# Variants of a minibinder against a Pseudomonas protein

The target was the gamma-butyrobetaine hydroxylase-like N-terminal domain-containing protein from Pseudomonas.

Target sequence: MDAPSAVRNLRGQGELAVQWGETLQVVSHARLRGACPCSQCRAAALRGGIALVREGVRVERIALQGYGVQLVFSDGHDRGIYPWSYLRSLG

Starting binder sequence: GKTINVVVHPIPGSPKGKMWYLMIKYEDKDGNEVWPITKISLKEGKEAIAFVLALKASGIDVRVRYDKNNRAHKFTITN

Predicted structure:
Amino acid sequence: MDAPSAVRNLRGQGELAVQWGETLQVVSHARLRGACPCSQCRAAALRGGIALVREGVRVERIALQGYGVQLVFSDGHDRGIYPWSYLRSLG
Amino acid sequence: GKTINVVVHPIPGSPKGKMWYLMIKYEDKDGNEVWPITKISLKEGKEAIAFVLALKASGIDVRVRYDKNNRAHKFTITN
């Protein structure tokens, strides 16, 4: 999966805007936090846990990787790396 | 001063490592973090690294970060 042409962190709106060619994807920071694919979050989901995501959570920092993006959240969670295909799948 | 982050990184899975990403982080006029991402050739990637290192040699404040293989791929330029 190729990278998007741009990633924009709209902090005031609590949204991430991702440009996929001519298609603009907008995903809320809360949804990104709830969909975190890190091993801790995946383990909690497999045990049947319900992800409790605070509505006010924000992405404070983005760290780009070659295959995806790492998101650092205001609640201190920083272990999630979102592969490009996964990020796009969040809709 | 303001900073610009430049990341030059091979595209995972590209044939023979011939394609790279050039990623530039800046802050737009509204204060939003913006990361344009461009596909470049291996040659262009090496040229971009050489250019940023030349800026550092000329006296511009450039902090270089190395990956786990001790390769210079991430640059923070302060103006």

The binding outcomes here were judged from predicted structures, so both are computed rather than measured.

1. As a variant of the starting design, H9→M was predicted to be a stronger binder. Position 9, on the binder's first strand, lay against target G66 with either side chain. Glycine leaves its backbone exposed, and a flexible methionine may settle over it better than a histidine ring. Elsewhere, binder D28 gained a salt bridge to target R8, binder N32 met target N9, and binder N70 formed a hydrogen bond to target Q65. The replacement was kept.

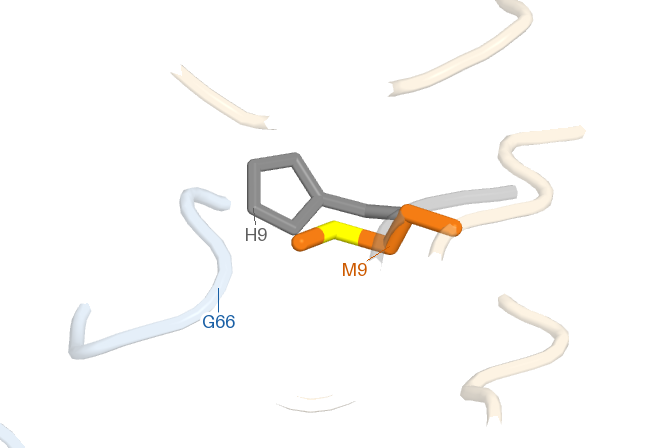
H9→M beside target G66, with the old side chain in gray, the new one in orange and the target in blue. Only one of the repeated predictions is pictured each time, with dashes for its possible hydrogen bonds; only those that persist from model to model count as bonds in the text.

2. One would expect N32→I + W35→F to bind more tightly than the best design so far. Both positions lay on the binder's third strand, which paired with a target strand. I32 kept the contact with target L10, an apt partner for an aliphatic side chain, but left target N9. F35 retained the backbone hydrogen bond to target V7, while its packing shifted from target I62 and L64 to V7 and I62. Binder E33 gained a hydrogen bond to target N9, and the salt bridge to target R8 was lost. Both replacements were carried forward, their contributions unseparated.

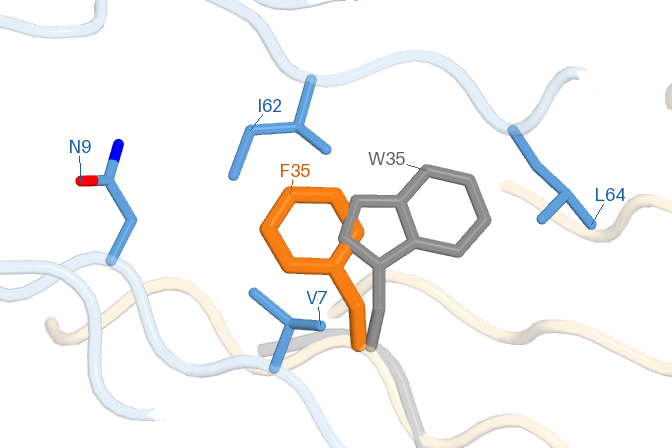
W35→F among target V7, N9, I62 and L64.

3. Per the model, binding after Y21→F + I32→V moved downward. On the binder's second strand, F21 still touched target A3 and G66 but no longer L64, while V32 stayed against target L10. Each replacement trimmed a side chain, by a hydroxyl or a carbon, and either could have loosened the fit. Neither was kept.

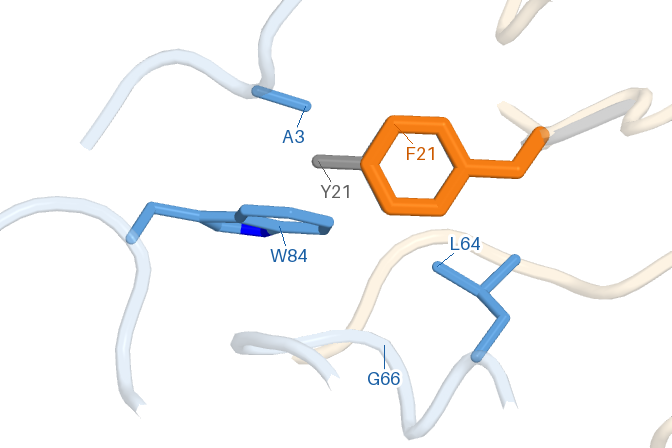
Y21→F with target A3, L64, G66 and W84.

4. The computed verdict on K74→R was improved binding. The lysine, on the binder's fifth strand, had made no lasting contact with the target, whereas arginine hydrogen-bonded to the backbone of target L64. Its longer reach and several donors probably suited that carbonyl. Binder N70 also gained a bond to the backbone of target G66, and R74 joined the best design so far.

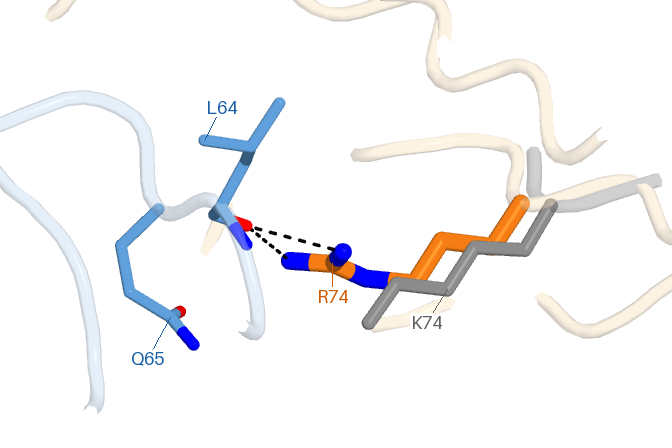
K74→R next to target L64 and Q65.

5. The I37→V variant was predicted to be a far weaker binder than the best design so far. On the binder's third strand, isoleucine had nestled against target A3, P4 and W84. Valine preserved the backbone pairing with target S5 but lost all three packing contacts, which suggests that one carbon decided whether the side chain reached this hydrophobic patch. I37 stayed.

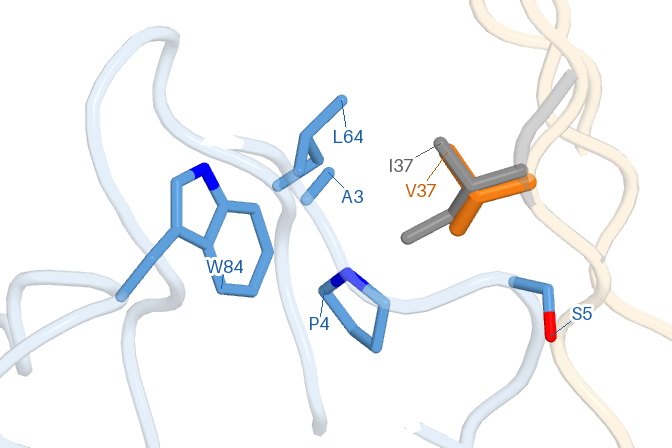
I37→V with target A3, P4, S5, L64 and W84.

6. One would expect I37→R to bind much more weakly than the best design so far. The binder could not be placed reliably on the target, so there were no new contacts to interpret. Presumably a long, charged side chain was a poor substitute for isoleucine against target A3, P4 and W84. The replacement was dropped.

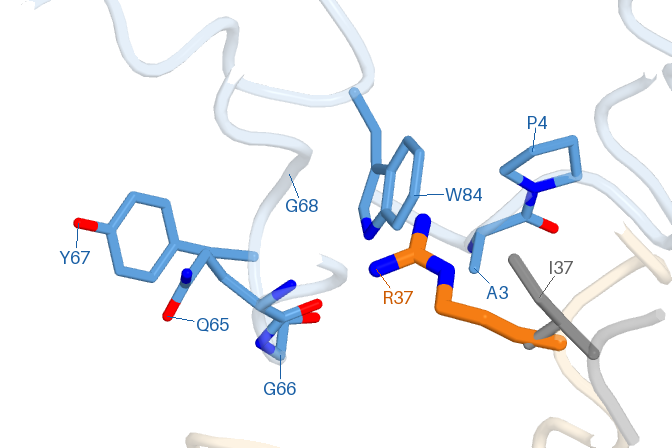
I37→R, laid onto the earlier design's pose, near target A3, P4, Y67 and W84.

7. Modelled binding after E33→D moved neither up nor down to any clear degree. The shorter side chain on the binder's third strand gave up a hydrogen bond to target N9, but the backbone pairing with that residue survived. The extra bond therefore seemed to matter little, and the design kept E33.

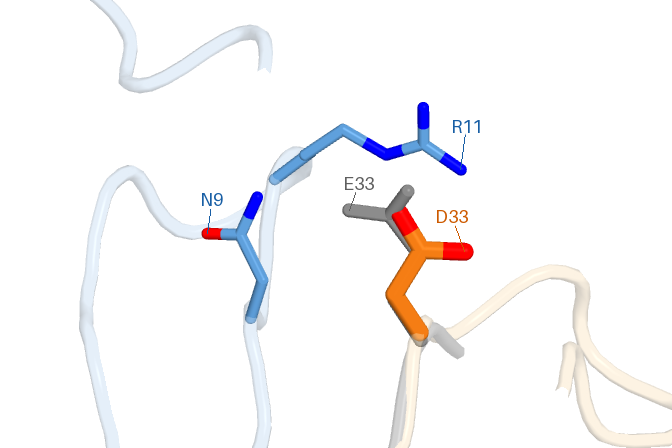
E33→D beside target N9 and R11.

8. The predicted verdict on M9→N + D67→S was sharply reduced binding. Asparagine only grazed target G66, where methionine had packed, and serine on the binder's fourth strand lost the aspartate's faint contact with target Q65. Binder N70 also lost its hydrogen bonds to both of these target residues. Poorer cover over the glycine is a plausible cause, though the serine may have contributed. Both replacements were discarded.

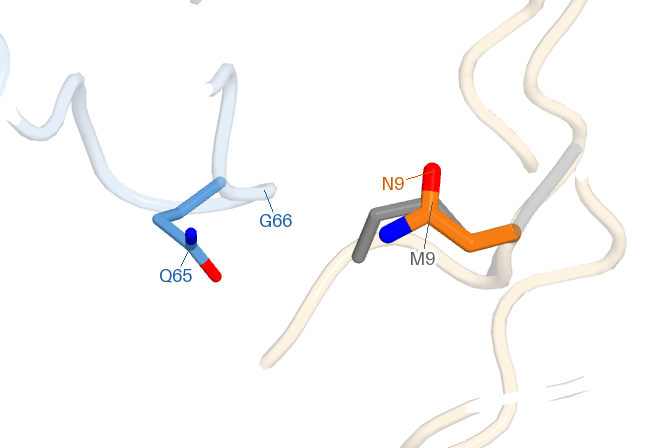
M9→N with target Q65 and G66.

9. As a variant of the best design so far, F35→M + N70→Q was a weaker binder in the prediction. M35 kept the phenylalanine's contacts with target V7, I62 and L64, and binder K25 and E33 gained contacts with target I62. In a binder loop, however, Q70 merely brushed target Q65 and G66, where asparagine had made two hydrogen bonds. The longer amide may have spoiled their geometry, although it was not tested alone. The pair was not kept.

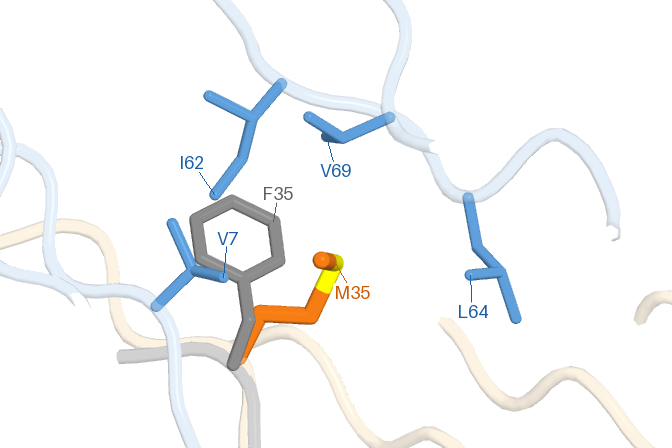
F35→M among target V7, I62, L64 and V69.

10. One would expect the I32→H variant to hold the target more weakly. Histidine still lay against target L10 and added a hydrogen bond to target R8, while binder Y21 lost contact with target G66. The new bond apparently did not make up for exchanging an aliphatic side chain for a polar ring beside a leucine. I32 remained.

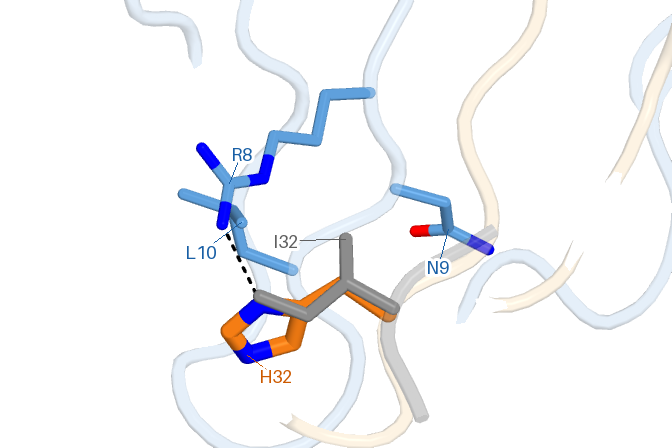
I32→H alongside target R8, N9 and L10.

11. Per the model, M23→F + R74→G moved binding downward. Phenylalanine, on the binder's second strand, touched target L64 as methionine had, but glycine removed the hydrogen bond to that residue's backbone. Binder M9 also came away from target G66, and binder N70 lost both its hydrogen bonds. Given the earlier gain from arginine, its removal probably hurt, though added bulk at position 23 may have too. Neither replacement was retained.

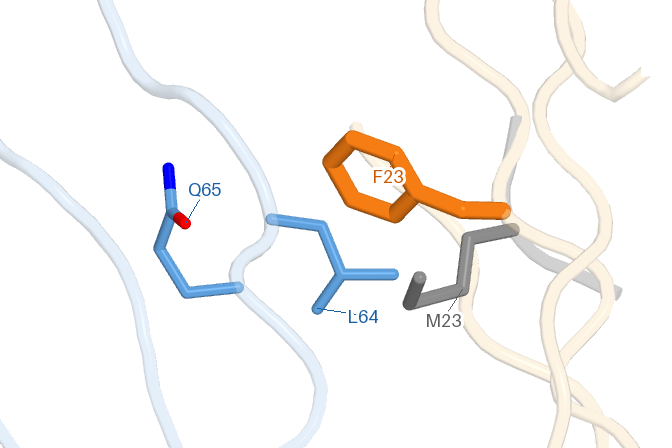
M23→F beside target L64 and Q65.

12. For V7→T + F35→M, the computed verdict was reduced binding. Binder position 7, on the first strand, had no persistent target contact with either side chain, and M35 again preserved the contacts with target V7, I62 and L64. Binder K25 gained a bond to the backbone of target I62, while binder N70 lost its bonds to target Q65 and G66. That loss may explain the decline, but the contacts did not reveal which replacement caused it. Both were set aside.

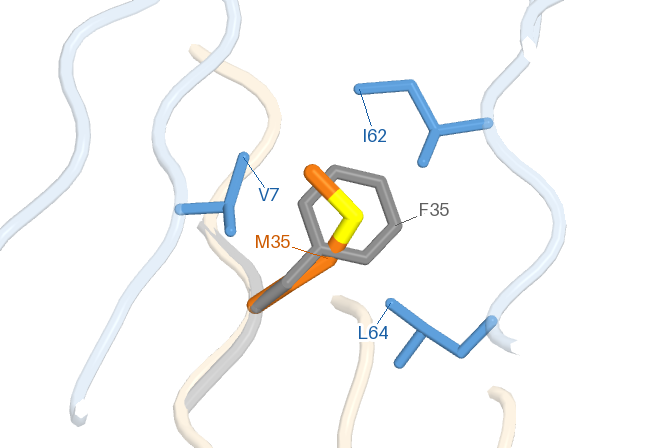
F35→M with target V7, I62 and L64.

13. P12→Y gave a weaker predicted binder than the best design so far. In this binder loop, proline had rested on target G66, and tyrosine reached both G66 and Y67. Meanwhile, binder N70 lost its bond to the backbone of target G66. That bond, or the proline's rigidity, may have been worth more than the added aromatic contact. P12 was retained.

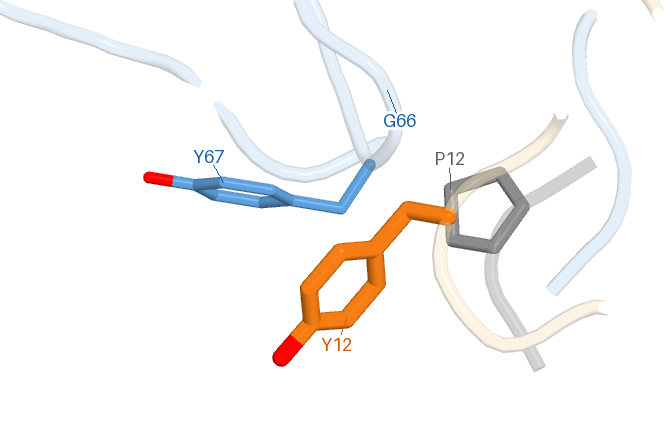
P12→Y against target G66 and Y67.

14. One would expect M23→A + F35→M to bind more tightly than the best design so far. A23 still touched target L64, and M35 added target A63 to its contacts with V7, I62 and L64. Binder K25 bonded to the backbone of target I62, binder P12 reached target Y67, and binder Y21 shifted from target G66 to L64. Unlike the earlier M35 variants, this one preserved the hydrogen bonds from binder N70. Alanine may have made room for a closer fit, but neither replacement was tested alone. Both were carried forward.

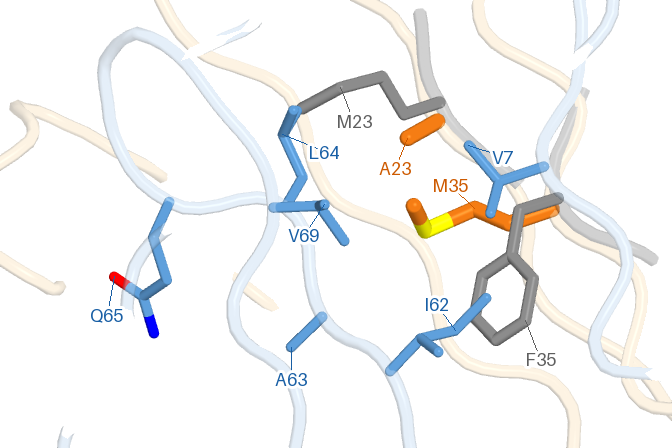
M23→A + F35→M with target V7, I62, A63, L64, Q65 and V69.

15. After V7→E in the binder, modelled binding moved steeply downward. Valine had scarcely reached target L64, whereas glutamate made a hydrogen bond to its backbone. However, binder N70 lost both its bonds, and a salt bridge between binder E27 and target R11 disappeared. Placing a carboxylate beside a leucine probably cost more in lost solvation and disturbed neighbors than one bond repaid. The valine stayed.

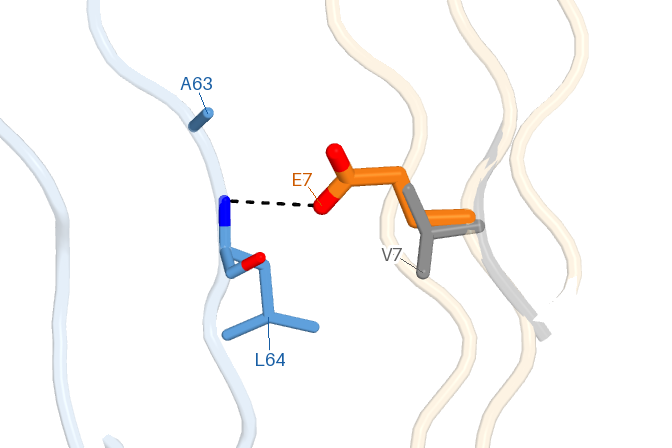
Binder V7→E near target A63 and L64.

16. The verdict on P36→K was essentially unchanged predicted binding. Proline, on the binder's third strand, had only skimmed target S5 and A6. Lysine packed against target A6 but brought its positive charge close to target R8, and the salt bridge to target R11 was among the contacts lost elsewhere. Gains and losses seemed to cancel, and P36 was kept.

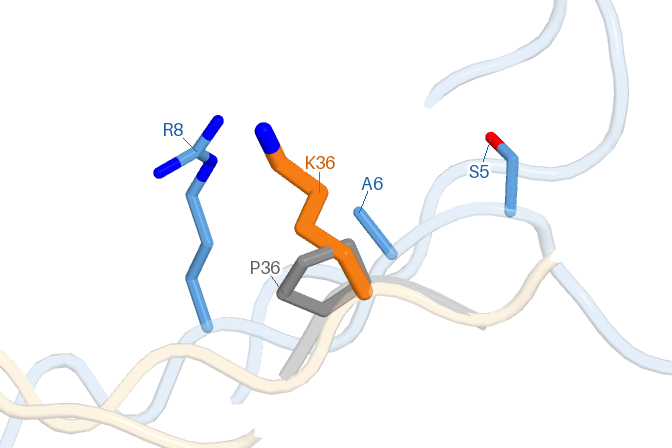
P36→K beside target S5, A6 and R8.

17. As a variant of the best design so far, P12→S + Y21→F was predicted to be a weaker binder. Serine kept the packing with target G66 and Y67 and added hydrogen bonds to the G66 backbone, while F21 touched target G66 as well as A3 and L64. Elsewhere, binder M9, A23 and E27 lost their respective contacts with target G66, L64 and R11. The local gains may have come at the expense of the wider fit, and neither replacement was adopted.

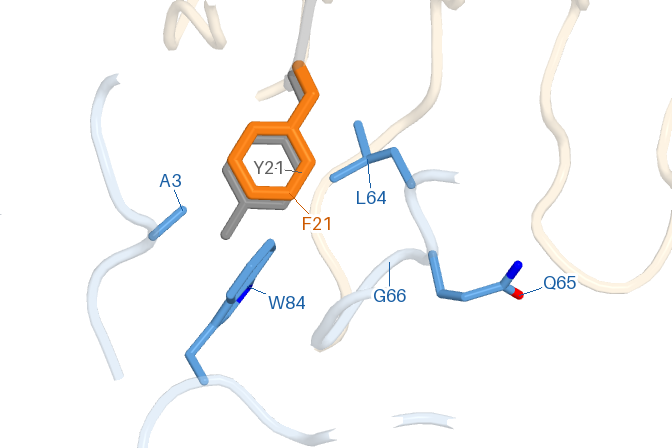
Y21→F among target A3, L64, Q65, G66 and W84.

18. One would expect P12→V + V34→E to bind more weakly than the best design so far. V12 touched target G66 and Y67 as proline had, and E34, on the binder's third strand, added a salt bridge to the existing contact with target R8. Binder M9 slid from target G66 to Q65, and binder R74 lost a hydrogen bond to that glutamine. Removing the proline may again have unsettled this region, though the glutamate could share the blame. The pair was dropped.

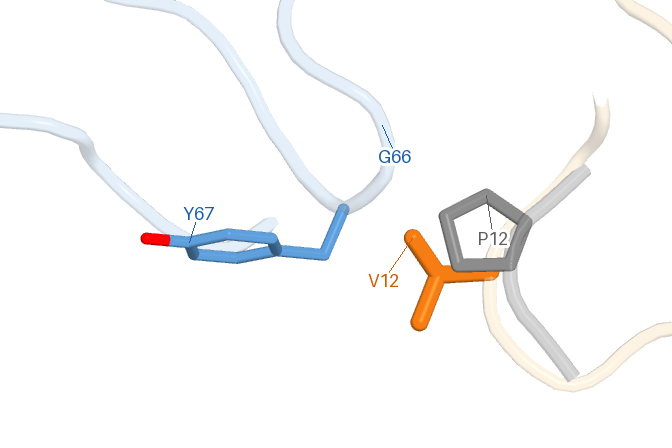
P12→V next to target G66 and Y67.

The best design overall was variant 14, which differed from the start by H9→M + M23→A + N32→I + W35→M + K74→R and was predicted to bind far more strongly.

Final binder sequence: GKTINVVVMPIPGSPKGKMWYLAIKYEDKDGIEVMPITKISLKEGKEAIAFVLALKASGIDVRVRYDKNNRAHRFTITN

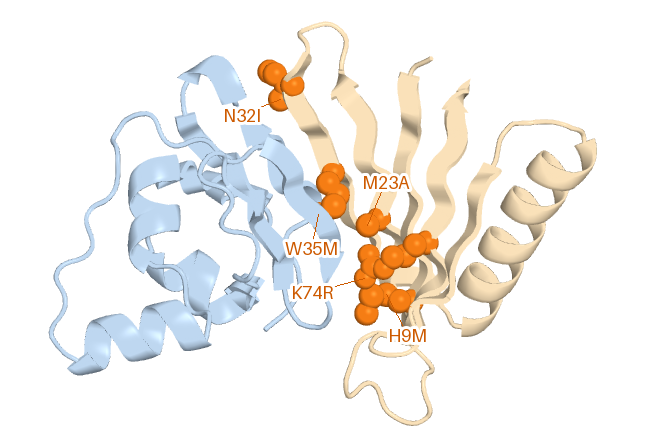
The final complex, with the target in pale blue, the binder in pale orange and the side chains that differ from the start as orange spheres.

The predictions favored a binder whose third strand paired with the backbone of target S5, V7 and N9 and carried well-sized hydrophobic side chains. That meant isoleucine at 37 for target A3, P4 and W84, isoleucine at 32 for target L10, and methionine at 35, together with alanine at 23, for the surface around target I62 and L64. Along the target stretch from L64 to Y67, they favored nonpolar cover from binder M9, P12 and Y21, with hydrogen bonds from binder N70 and R74. The N70 bonds were lost in many of the variants predicted to bind more weakly.

The predictions argued most strongly against a shorter or charged side chain at binder position 37, glutamate at 7, and the pair M9→N + D67→S. Every variant that replaced binder P12, Y21 or I32 also fell back, though often with a second replacement present. An added hydrogen bond or salt bridge was no assurance of better predicted binding when established contacts were lost in exchange.